The target is a protein from Pseudomonadota that contains an AAA+ ATPase domain. The site of interest lies where a helix meets a β-sheet, a largely hydrophobic patch bordered by histidines and loops.

Target sequence: MKFVACGENALIIGKTGTGKSHVAKAVAYHAVQHGHKVQYIETDDFFNRYALSPPAQREARLRAILESDLLVLDDLFLSRTIPDEAGALLQTLIHQRYKLHRSVVVTSNRIVQDWGTYLGDNTMSTTILDRLMHHCHLLEFNGRSYRLKEAAETLARKTKES

The starting design is a 68-residue helical minibinder: DPNIFSFKSEEDYRRLKKALKKIYPDFSEEEIEDLMELIQQVLFLKKLGVSDEIIRDFAKEYIKEKRQ

Here is the predicted structure of the unmutated complex.
Amino acid sequence: MKFVACGENALIIGKTGTGKSHVAKAVAYHAVQHGHKVQYIETDDFFNRYALSPPAQREARLRAILESDLLVLDDLFLSRTIPDEAGALLQTLIHQRYKLHRSVVVTSNRIVQDWGTYLGDNTMSTTILDRLMHHCHLLEFNGRSYRLKEAAETLARKTKES
Amino acid sequence: DPNIFSFKSEEDYRRLKKALKKIYPDFSEEEIEDLMELIQQVLFLKKLGVSDEIIRDFAKEYIKEKRQ
Repeated sequence: MKFVACGENALIIGKTGTGKSHVAKAVAYHAVQHGHKVQYIETDDFFNRYALSPPAQREARLRAILESDLLVLDDLFLSRTIPDEAGALLQTLIHQRYKLHRSVVVTSNRIVQDWGTYLGDNTMSTTILDRLMHHCHLLEFNGRSYRLKEAAETLARKTKES
Repeated sequence: DPNIFSFKSEEDYRRLKKALKKIYPDFSEEEIEDLMELIQQVLFLKKLGVSDEIIRDFAKEYIKEKRQ
């Protein structure tokens, strides 16, 4: 897989229910089948758990993530509320992967212009985006939902395993 | 700017949409837009070097979910 071998990134932007995770999972599955080390993270849940973890557990978890060939950060900024440490953690992950020439795939329902708002820091957002976008493949959805057939069939169900 | 996968112009988007409506006249506007999104996703996966086998399975799952 060329973009992983070259340490390139991917950014998948689209409204909730547009299949961003499905695209990211297809990429991760291919990478695993071809012998790459992959870390797949539900990002907001991870930030919450990381903030509550003792320092030694944080350091071990970070090492495992940084050693992967491909890091997938799924559903970045899904919640409006993230821990205070989340911005610094994101900046650390992106910066270290940039220095190590290791790939990151990010999915988000927030356009990149809004990331400073969710981080509470426009300078931090700019720094993160400069690193992430340096060698990056961008996919933008127009807001279509993978759950539309469920809604059309009478019920909008949430995908609990997403 | 790095590789951005979106329609190059509003005109290209409209041309593809019109062609798809001719091919699938029974599809709703929403179904046609879903198909356009699928095409964009497949092209992105191909650009990233995902295998044709995984892309075919991906597309089958997309269609199956939309038909339910």

Every structure and every effect on binding here is a computational call on a modelled interface, and none is measured. All mutations are in the binder, and each mutant is compared with the reference, meaning the best design up to that point.

Does binding get worse or better with Pro2→Asn? This proline sits in the binder's N-terminal loop and has no lasting contact with the target.

Prediction: Most likely neither. Asparagine finds no steady partner either, and the starting design remains the reference.

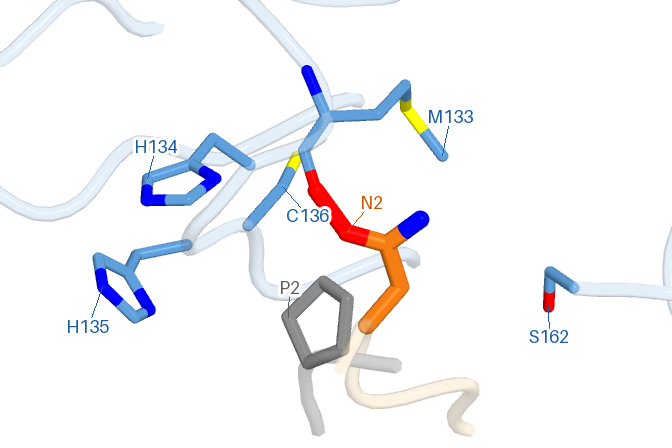
Pro2→Asn, with the old side chain in gray, the new one in orange, and target residues, including His134, His135 and Cys136, in blue. Only one of the repeated predictions is pictured each time, with dashes for its possible hydrogen bonds; the text goes by what most predictions agree on, which may be fewer bonds.

Does binding survive Val50→Met intact? The valine, in the loop between the binder's second and third helices, rests against target Val27 and His30.

Prediction: No, it weakens. The mutant cannot be placed reliably on the target and is dropped. Perhaps the longer methionine fits poorly in a space that suits compact valine.

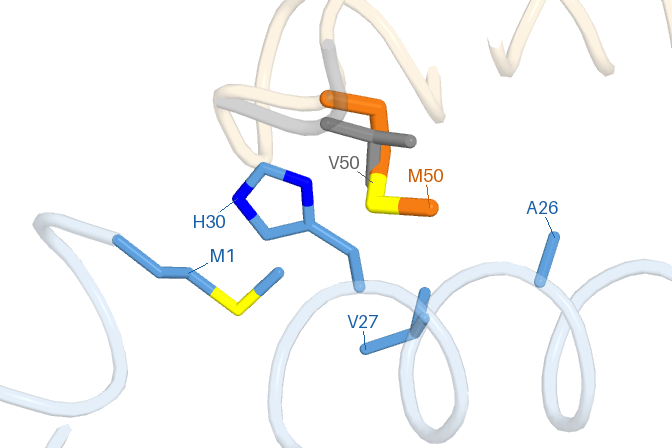
Val50→Met laid onto the reference pose, beside target Ala26, Val27 and His30.

Should we expect Ser51→Asp to boost binding? This serine, in the same loop, hydrogen-bonds to target His30 through its backbone.

Prediction: Yes, a boost is likely. Aspartate keeps that bond, leans against His30 and adds a hydrogen bond to target His34. The pose shifts, bringing binder Phe7 against target Arg144, while binder Gly49 loses its bond to His30. A carboxylate is a good partner for histidine, which may explain the gain. This mutant becomes the reference.

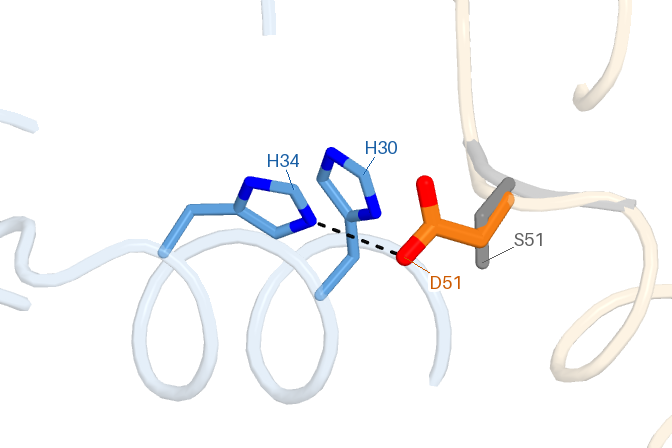
Ser51→Asp beside target His30 and His34, with the old binder laid onto the new pose.

Does Ile54→Thr improve complementarity at the interface? From the binder's third helix, the isoleucine nestles among target Ala26, Tyr29 and His30.

Prediction: No, binding worsens. Threonine only grazes those residues, and is probably too short and polar to cover the patch. A new hydrogen bond from binder Asn3 to the backbone of target Cys136 does not compensate, so Ile54 stays.

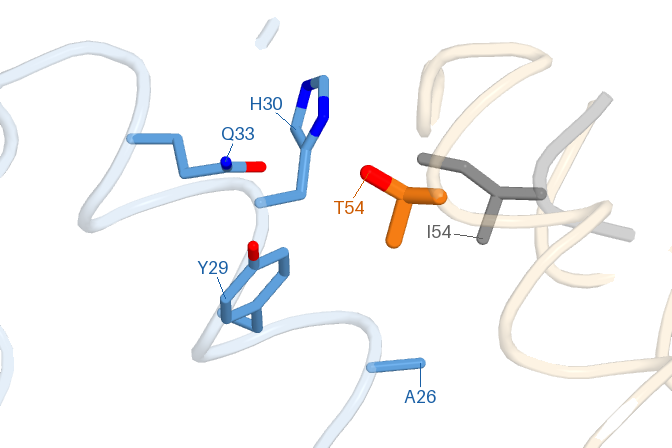
Ile54→Thr with target Ala26, Tyr29, His30 and Gln33.

Tighter or looser binding after Ile4→Phe/Ser6→Val/Phe44→Arg? In the N-terminal loop, Ile4 lies against target Leu138, and Ser6 brushes target Glu140 and Ser145 through Arg147. Phe44, on the second helix, sits among target Ile12, Val23, His137 and Leu139.

Prediction: Much looser. No dependable pose emerges, and the mutant is discarded. Putting a charged arginine into a mostly hydrophobic pocket is the obvious suspect, although its effect cannot be separated from the other mutations.

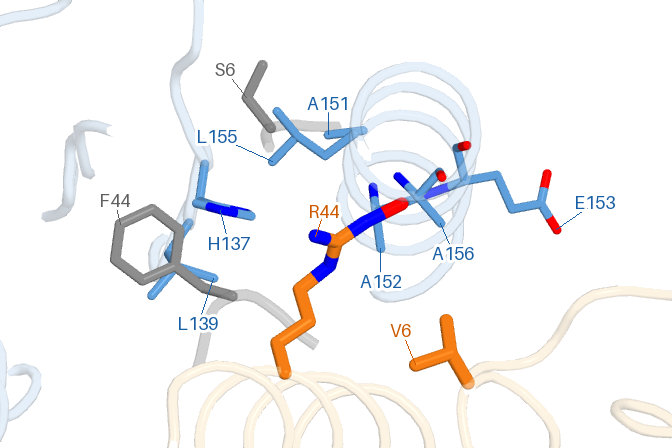
Phe44→Arg and Ser6→Val, with target residues including His137, Leu139, Ala152 and Leu155.

Is binding worse or better with Phe7→Val/Gln41→Gly? Phe7, in the N-terminal loop, contacts target Gly143 and Arg144, while Gln41, on the second helix, presses against target Val23 and Phe141.

Prediction: Better, most likely. Val7 has no steady partner and Gly41 hardly reaches the target, but the binder settles differently. Its Tyr13, Glu37 and Gln40 now meet target Gly143, Thr18 and Phe141, respectively, while its Asn3 and Phe5 give up backbone bonds to target Leu138. Removing bulk may let the helices sit more snugly, though neither mutation can be credited alone. Both enter the reference.

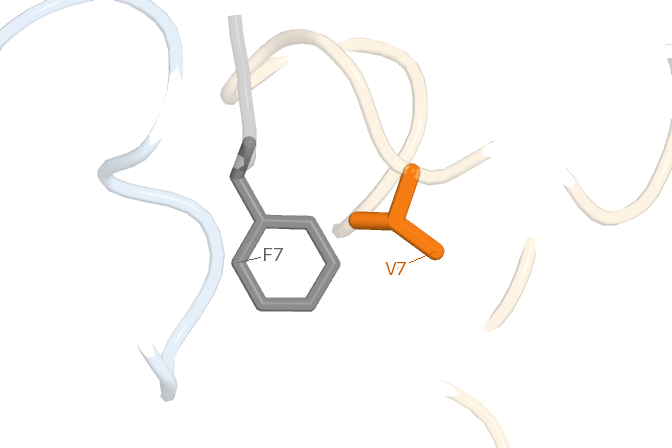
Phe7→Val, with the old binder laid onto the new pose and no target residue near enough to draw.

Does binding survive Tyr13→Leu/Phe44→Arg/Glu65→Ile intact? Tyr13, on the first helix, lies over target Asn142 and Gly143. Phe44 occupies the pocket formed by target Ile12, Val23 and His137 through Leu139, and Glu65, on the third helix, hydrogen-bonds to target His22.

Prediction: No, it weakens sharply. The mutant has no trustworthy pose, and the reference stands. Arg44 again accompanies a large predicted loss, which suggests that the pocket disfavors it, but losing the tyrosine ring or the glutamate's hydrogen bond could also contribute.

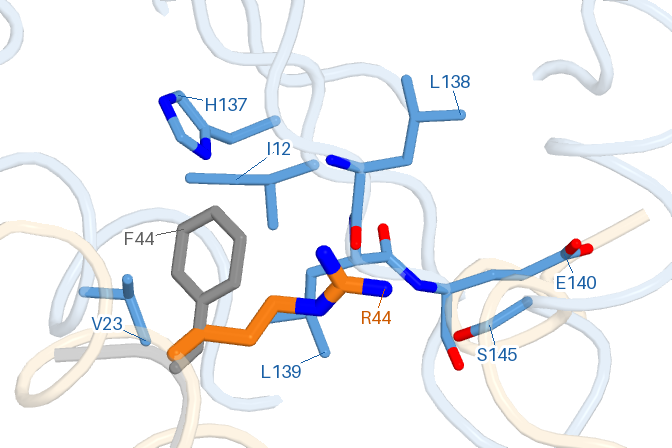
Phe44→Arg laid onto the reference pose, with target residues including Ile12, Val23, His137 and Leu139.

Should we expect Glu61→Asp to boost binding? This glutamate on the third helix only skims target His22.

Prediction: No, expect no change. Aspartate keeps the charge and the same faint contact, so side-chain length seems to matter little here. The reference keeps Glu61.

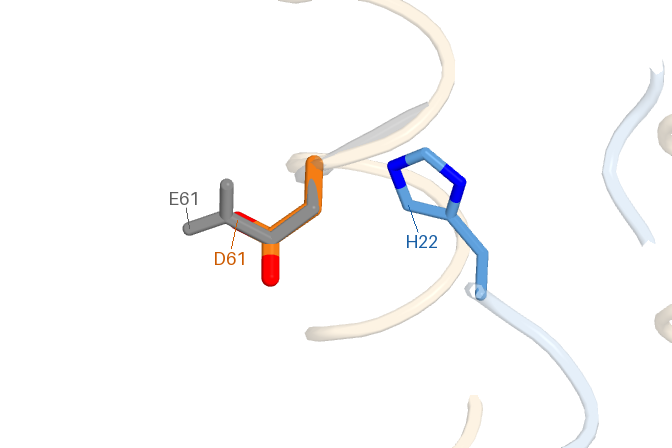
Glu61→Asp near target His22, with the old binder laid onto the new pose.

Does Leu45→Val improve the fit to the target? The leucine extends from the second helix to target Val23 and Ala26.

Prediction: No, binding worsens. Valine still meets Val23 but falls short of Ala26, which binder Phe58 now contacts. Shorter reach is the likely cause, and valine's lower preference for helices may add to it. Leu45 stays.

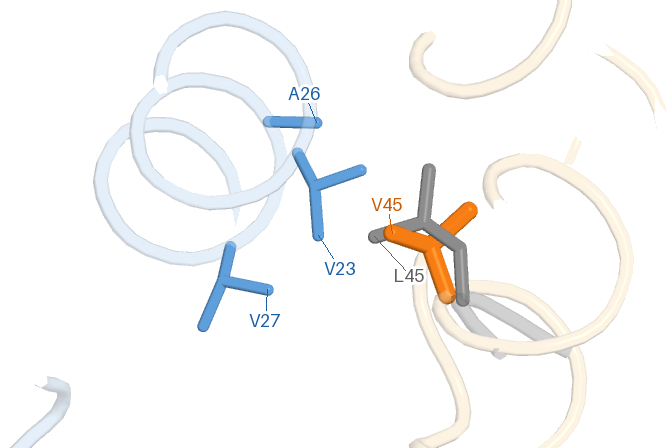
Leu45→Val with target Val23, Ala26 and Val27.

Tighter or looser binding after Gln40→Glu? This glutamine on the second helix rests on target Phe141 and hydrogen-bonds to the backbone of target Glu140 and Asn142.

Prediction: Tighter. Glutamate lies against target Phe141 and Asn142 and bonds to the backbone of Asn142 and Gly143. Binder Glu10 also gains a hydrogen bond to target Tyr146. Backbone NH groups in a loop can cradle a carboxylate, which plausibly favors the acid over the amide. This mutant is the new reference.

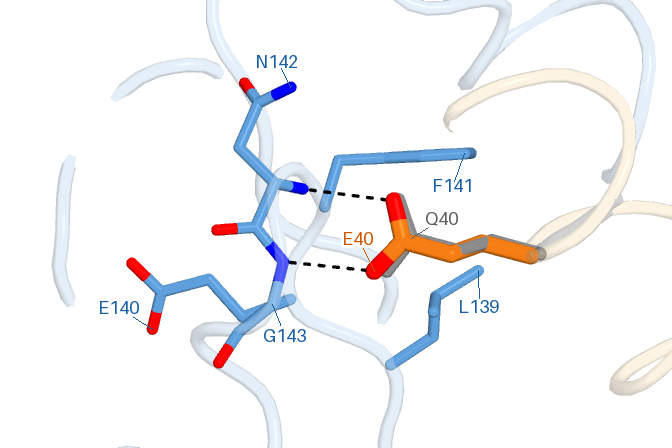
Gln40→Glu alongside target Leu139 through Gly143.

Does binding get worse or better with Glu31→Lys/Arg67→Leu? These residues belong to the second and third helices, and neither has a lasting contact with the target.

Prediction: Most likely neither. The replacements also stay clear of the interface. Binder Phe44 picks up a contact with target Ala10 to no evident benefit, and the reference is unchanged.

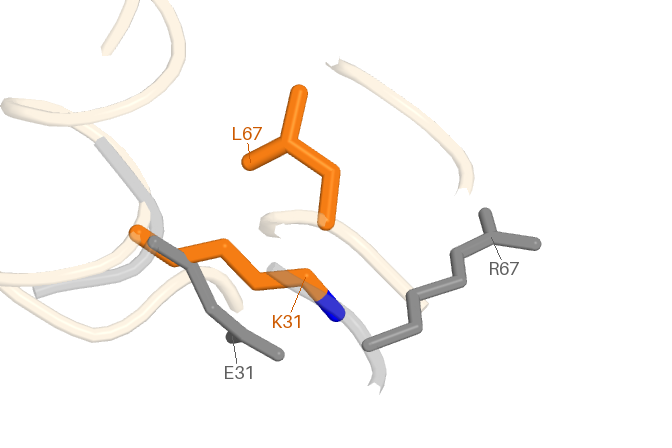
Glu31→Lys/Arg67→Leu, with no target residue close enough to show.

Does binding survive Ile54→Thr intact in the current reference? The isoleucine still sits against target Ala26, Tyr29 and His30.

Prediction: No, it weakens. Of these partners, threonine retains only Ala26. Binder Phe44 and Phe58 gain contacts with target Ala10 and Ala26, respectively, while binder Glu10 lets go of target Tyr146. The same result in two backgrounds supports a need for hydrophobic bulk here, and Ile54 is retained.

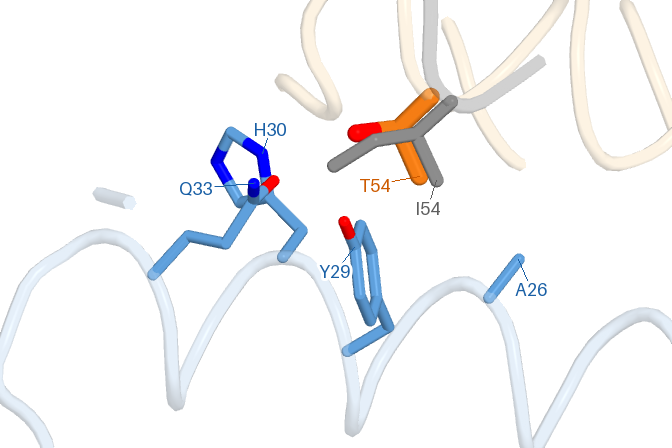
Ile54→Thr next to target Ala26, Tyr29, His30 and Gln33.

Should we expect Phe58→Val to boost binding? This ring on the third helix covers target His22 and Val23.

Prediction: No, expect a decline. Valine contacts target His22 and Ala26 but loses Val23. As the pose shifts, binder Tyr62 moves against His22, and binder Glu37 loses its hydrogen bond to target Asn142. The small side chain probably cannot fill the space left by the ring, so Phe58 stays.

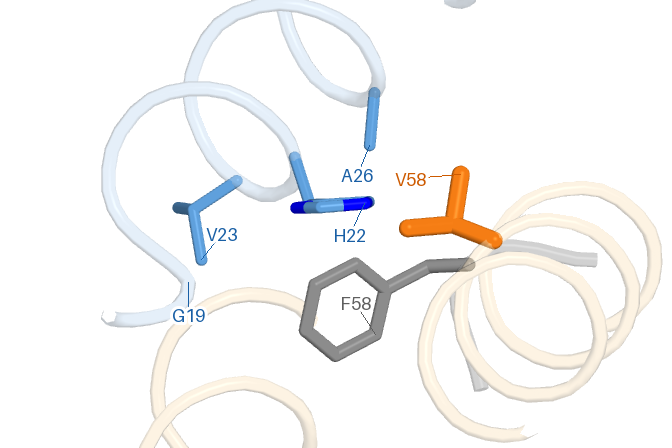
Phe58→Val with target Gly19, His22, Val23 and Ala26.

Does Asn3→Gly/Glu37→Asn/Lys47→Leu improve complementarity? Asn3, in the N-terminal loop, has no steady partner. On the second helix, Glu37 contacts target Thr18 and Phe141 and hydrogen-bonds to target Asn142, while Lys47 grazes target His137.

Prediction: Yes, binding improves. Gly3 remains free, Asn37 keeps the packing without the hydrogen bond, and Leu47 still only brushes His137, so the local contacts do not explain the gain. Elsewhere, binder Glu10 forms a salt bridge with target Arg147, binder Phe44 reaches target Ala10, and binder Tyr62 bonds to the backbone of target Gly17. The benefit may be indirect, and the three mutations enter the reference together.

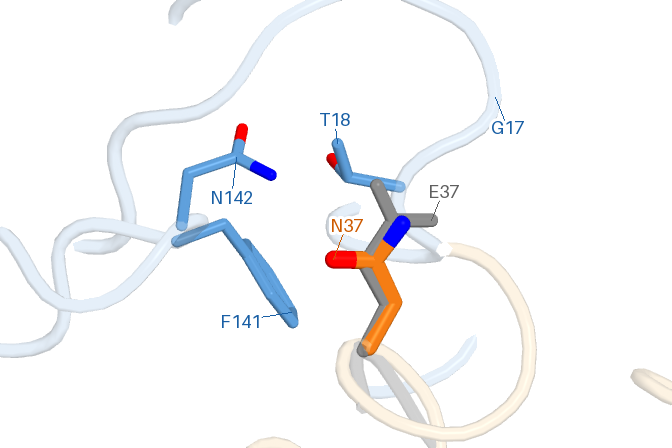
Glu37→Asn with target Gly17, Thr18, Phe141 and Asn142.

Tighter or looser binding after Gly41→Leu? The glycine, on the second helix, makes only glancing contact with target Val23 and Phe141.

Prediction: Much looser. Leucine does press against both residues, but the pose shifts. Binder Glu10 loses its salt bridge to target Arg147, and binder Tyr13 leaves target Asn142 and Gly143. A bulky side chain seems to act as a wedge here, consistent with the predicted gain when glutamine gives way to glycine alongside Phe7→Val. Gly41 stays.

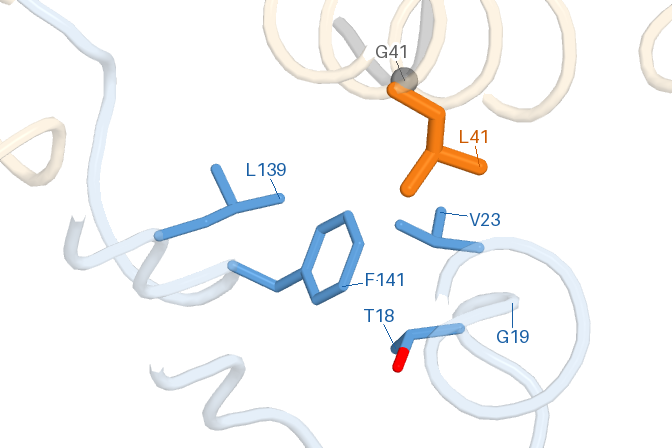
Gly41→Leu near target Val23, Leu139 and Phe141, with the old binder laid onto the new pose.

Is binding worse or better with Asp26→Asn? The aspartate sits in the loop after the first helix and makes no sustained contact with the target.

Prediction: Most likely neither. Asparagine is equally unengaged, so this charge appears unimportant to the interface. The reference stands.

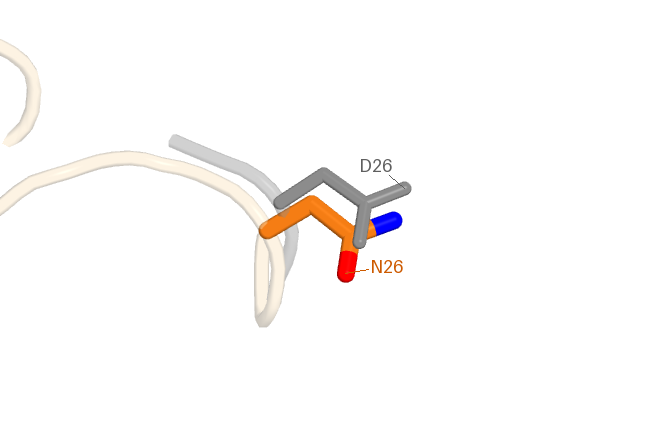
Asp26→Asn, with no target residue within drawing range.

Does binding survive Glu40→Thr intact? The glutamate reaches from the second helix across target Phe141 to bond with the backbone of target Asn142 and Gly143.

Prediction: No, it weakens. Threonine keeps the Phe141 contact but loses the hydrogen bonds. The links from binder Glu10, Phe44 and Tyr62 to target Arg147, Ala10 and Gly17, respectively, also disappear, although binder Phe5 regains its backbone bond to target Leu138. Glutamine and glutamate both reach this loop's backbone, and threonine is probably too short. Glu40 is kept.

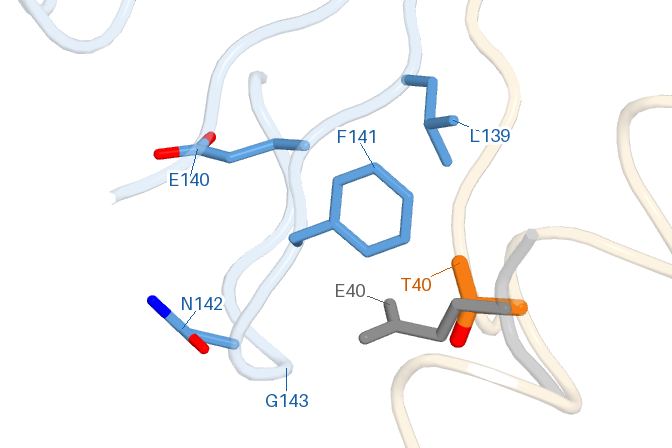
Glu40→Thr alongside target Leu139 through Gly143.

Should we expect Ser6→Glu/Glu65→Asp to boost binding? Ser6, in the N-terminal loop, now has no steady partner, while Glu65 on the third helix hydrogen-bonds to target His22.

Prediction: No, expect no change. Glu6 stays unengaged and Asp65 preserves the bond to His22, suggesting that either acid can serve. Neither mutation is carried forward.

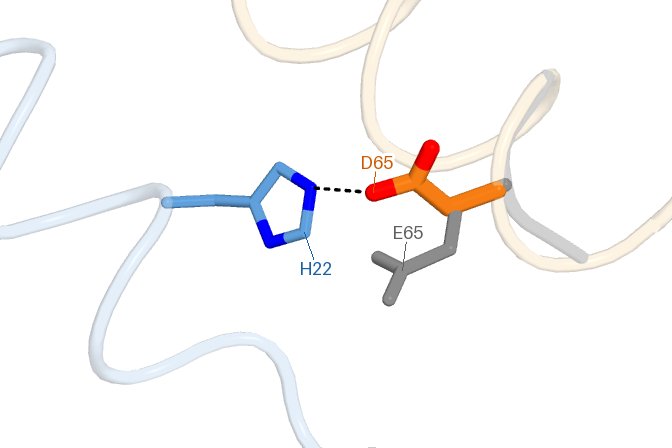
Glu65→Asp beside target His22.

The best design overall carries Asn3→Gly/Phe7→Val/Glu37→Asn/Gln40→Glu/Gln41→Gly/Lys47→Leu/Ser51→Asp. It is predicted to bind far better than the starting design, with a confidently modelled interface.

Final sequence: DPGIFSVKSEEDYRRLKKALKKIYPDFSEEEIEDLMNLIEGVLFLKLLGVDDEIIRDFAKEYIKEKRQ

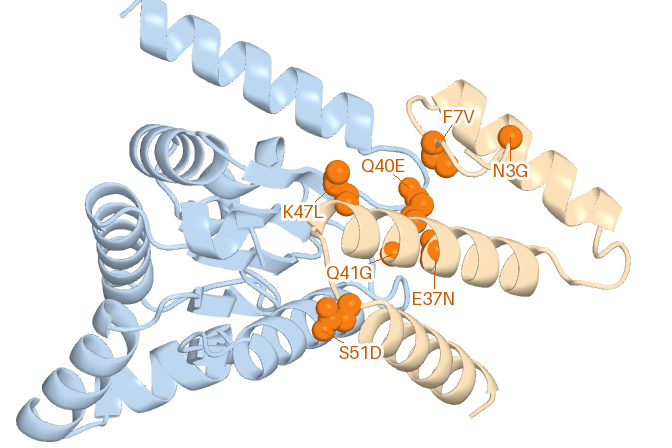
The whole final complex, with the target in pale blue, the binder in pale orange, and side chains that differ from the start as orange spheres.

So what does this target want from a binder? The predictions favor a hydrophobic center with full-sized side chains. Binder Phe44 fills the pocket between the target's helix and sheet, with binder Leu48 nearby on target Phe3 and His137. The binder's Leu45, Ile54 and Phe58 cover the target helix from His22 to His30. Two binder positions appear to prefer less bulk: valine fares better than methionine at 50, and glycine far better than leucine at 41.

Around that center, the predictions favor well-placed acids. The clearest cases are binder Glu40, which reaches the backbone of target Asn142 and Gly143, and binder Asp51, which meets target His30 and His34. The model also pairs binder Glu10 with target Arg147 and an acid at binder position 65 with target His22, while binder Tyr13 and Tyr62 rest on the target's loops, though none of these is tested alone.

The changes to avoid, by these predictions, are shrinking binder positions 45, 54 or 58, shortening 40 to threonine, crowding 41 or 50, and probably putting arginine at 44.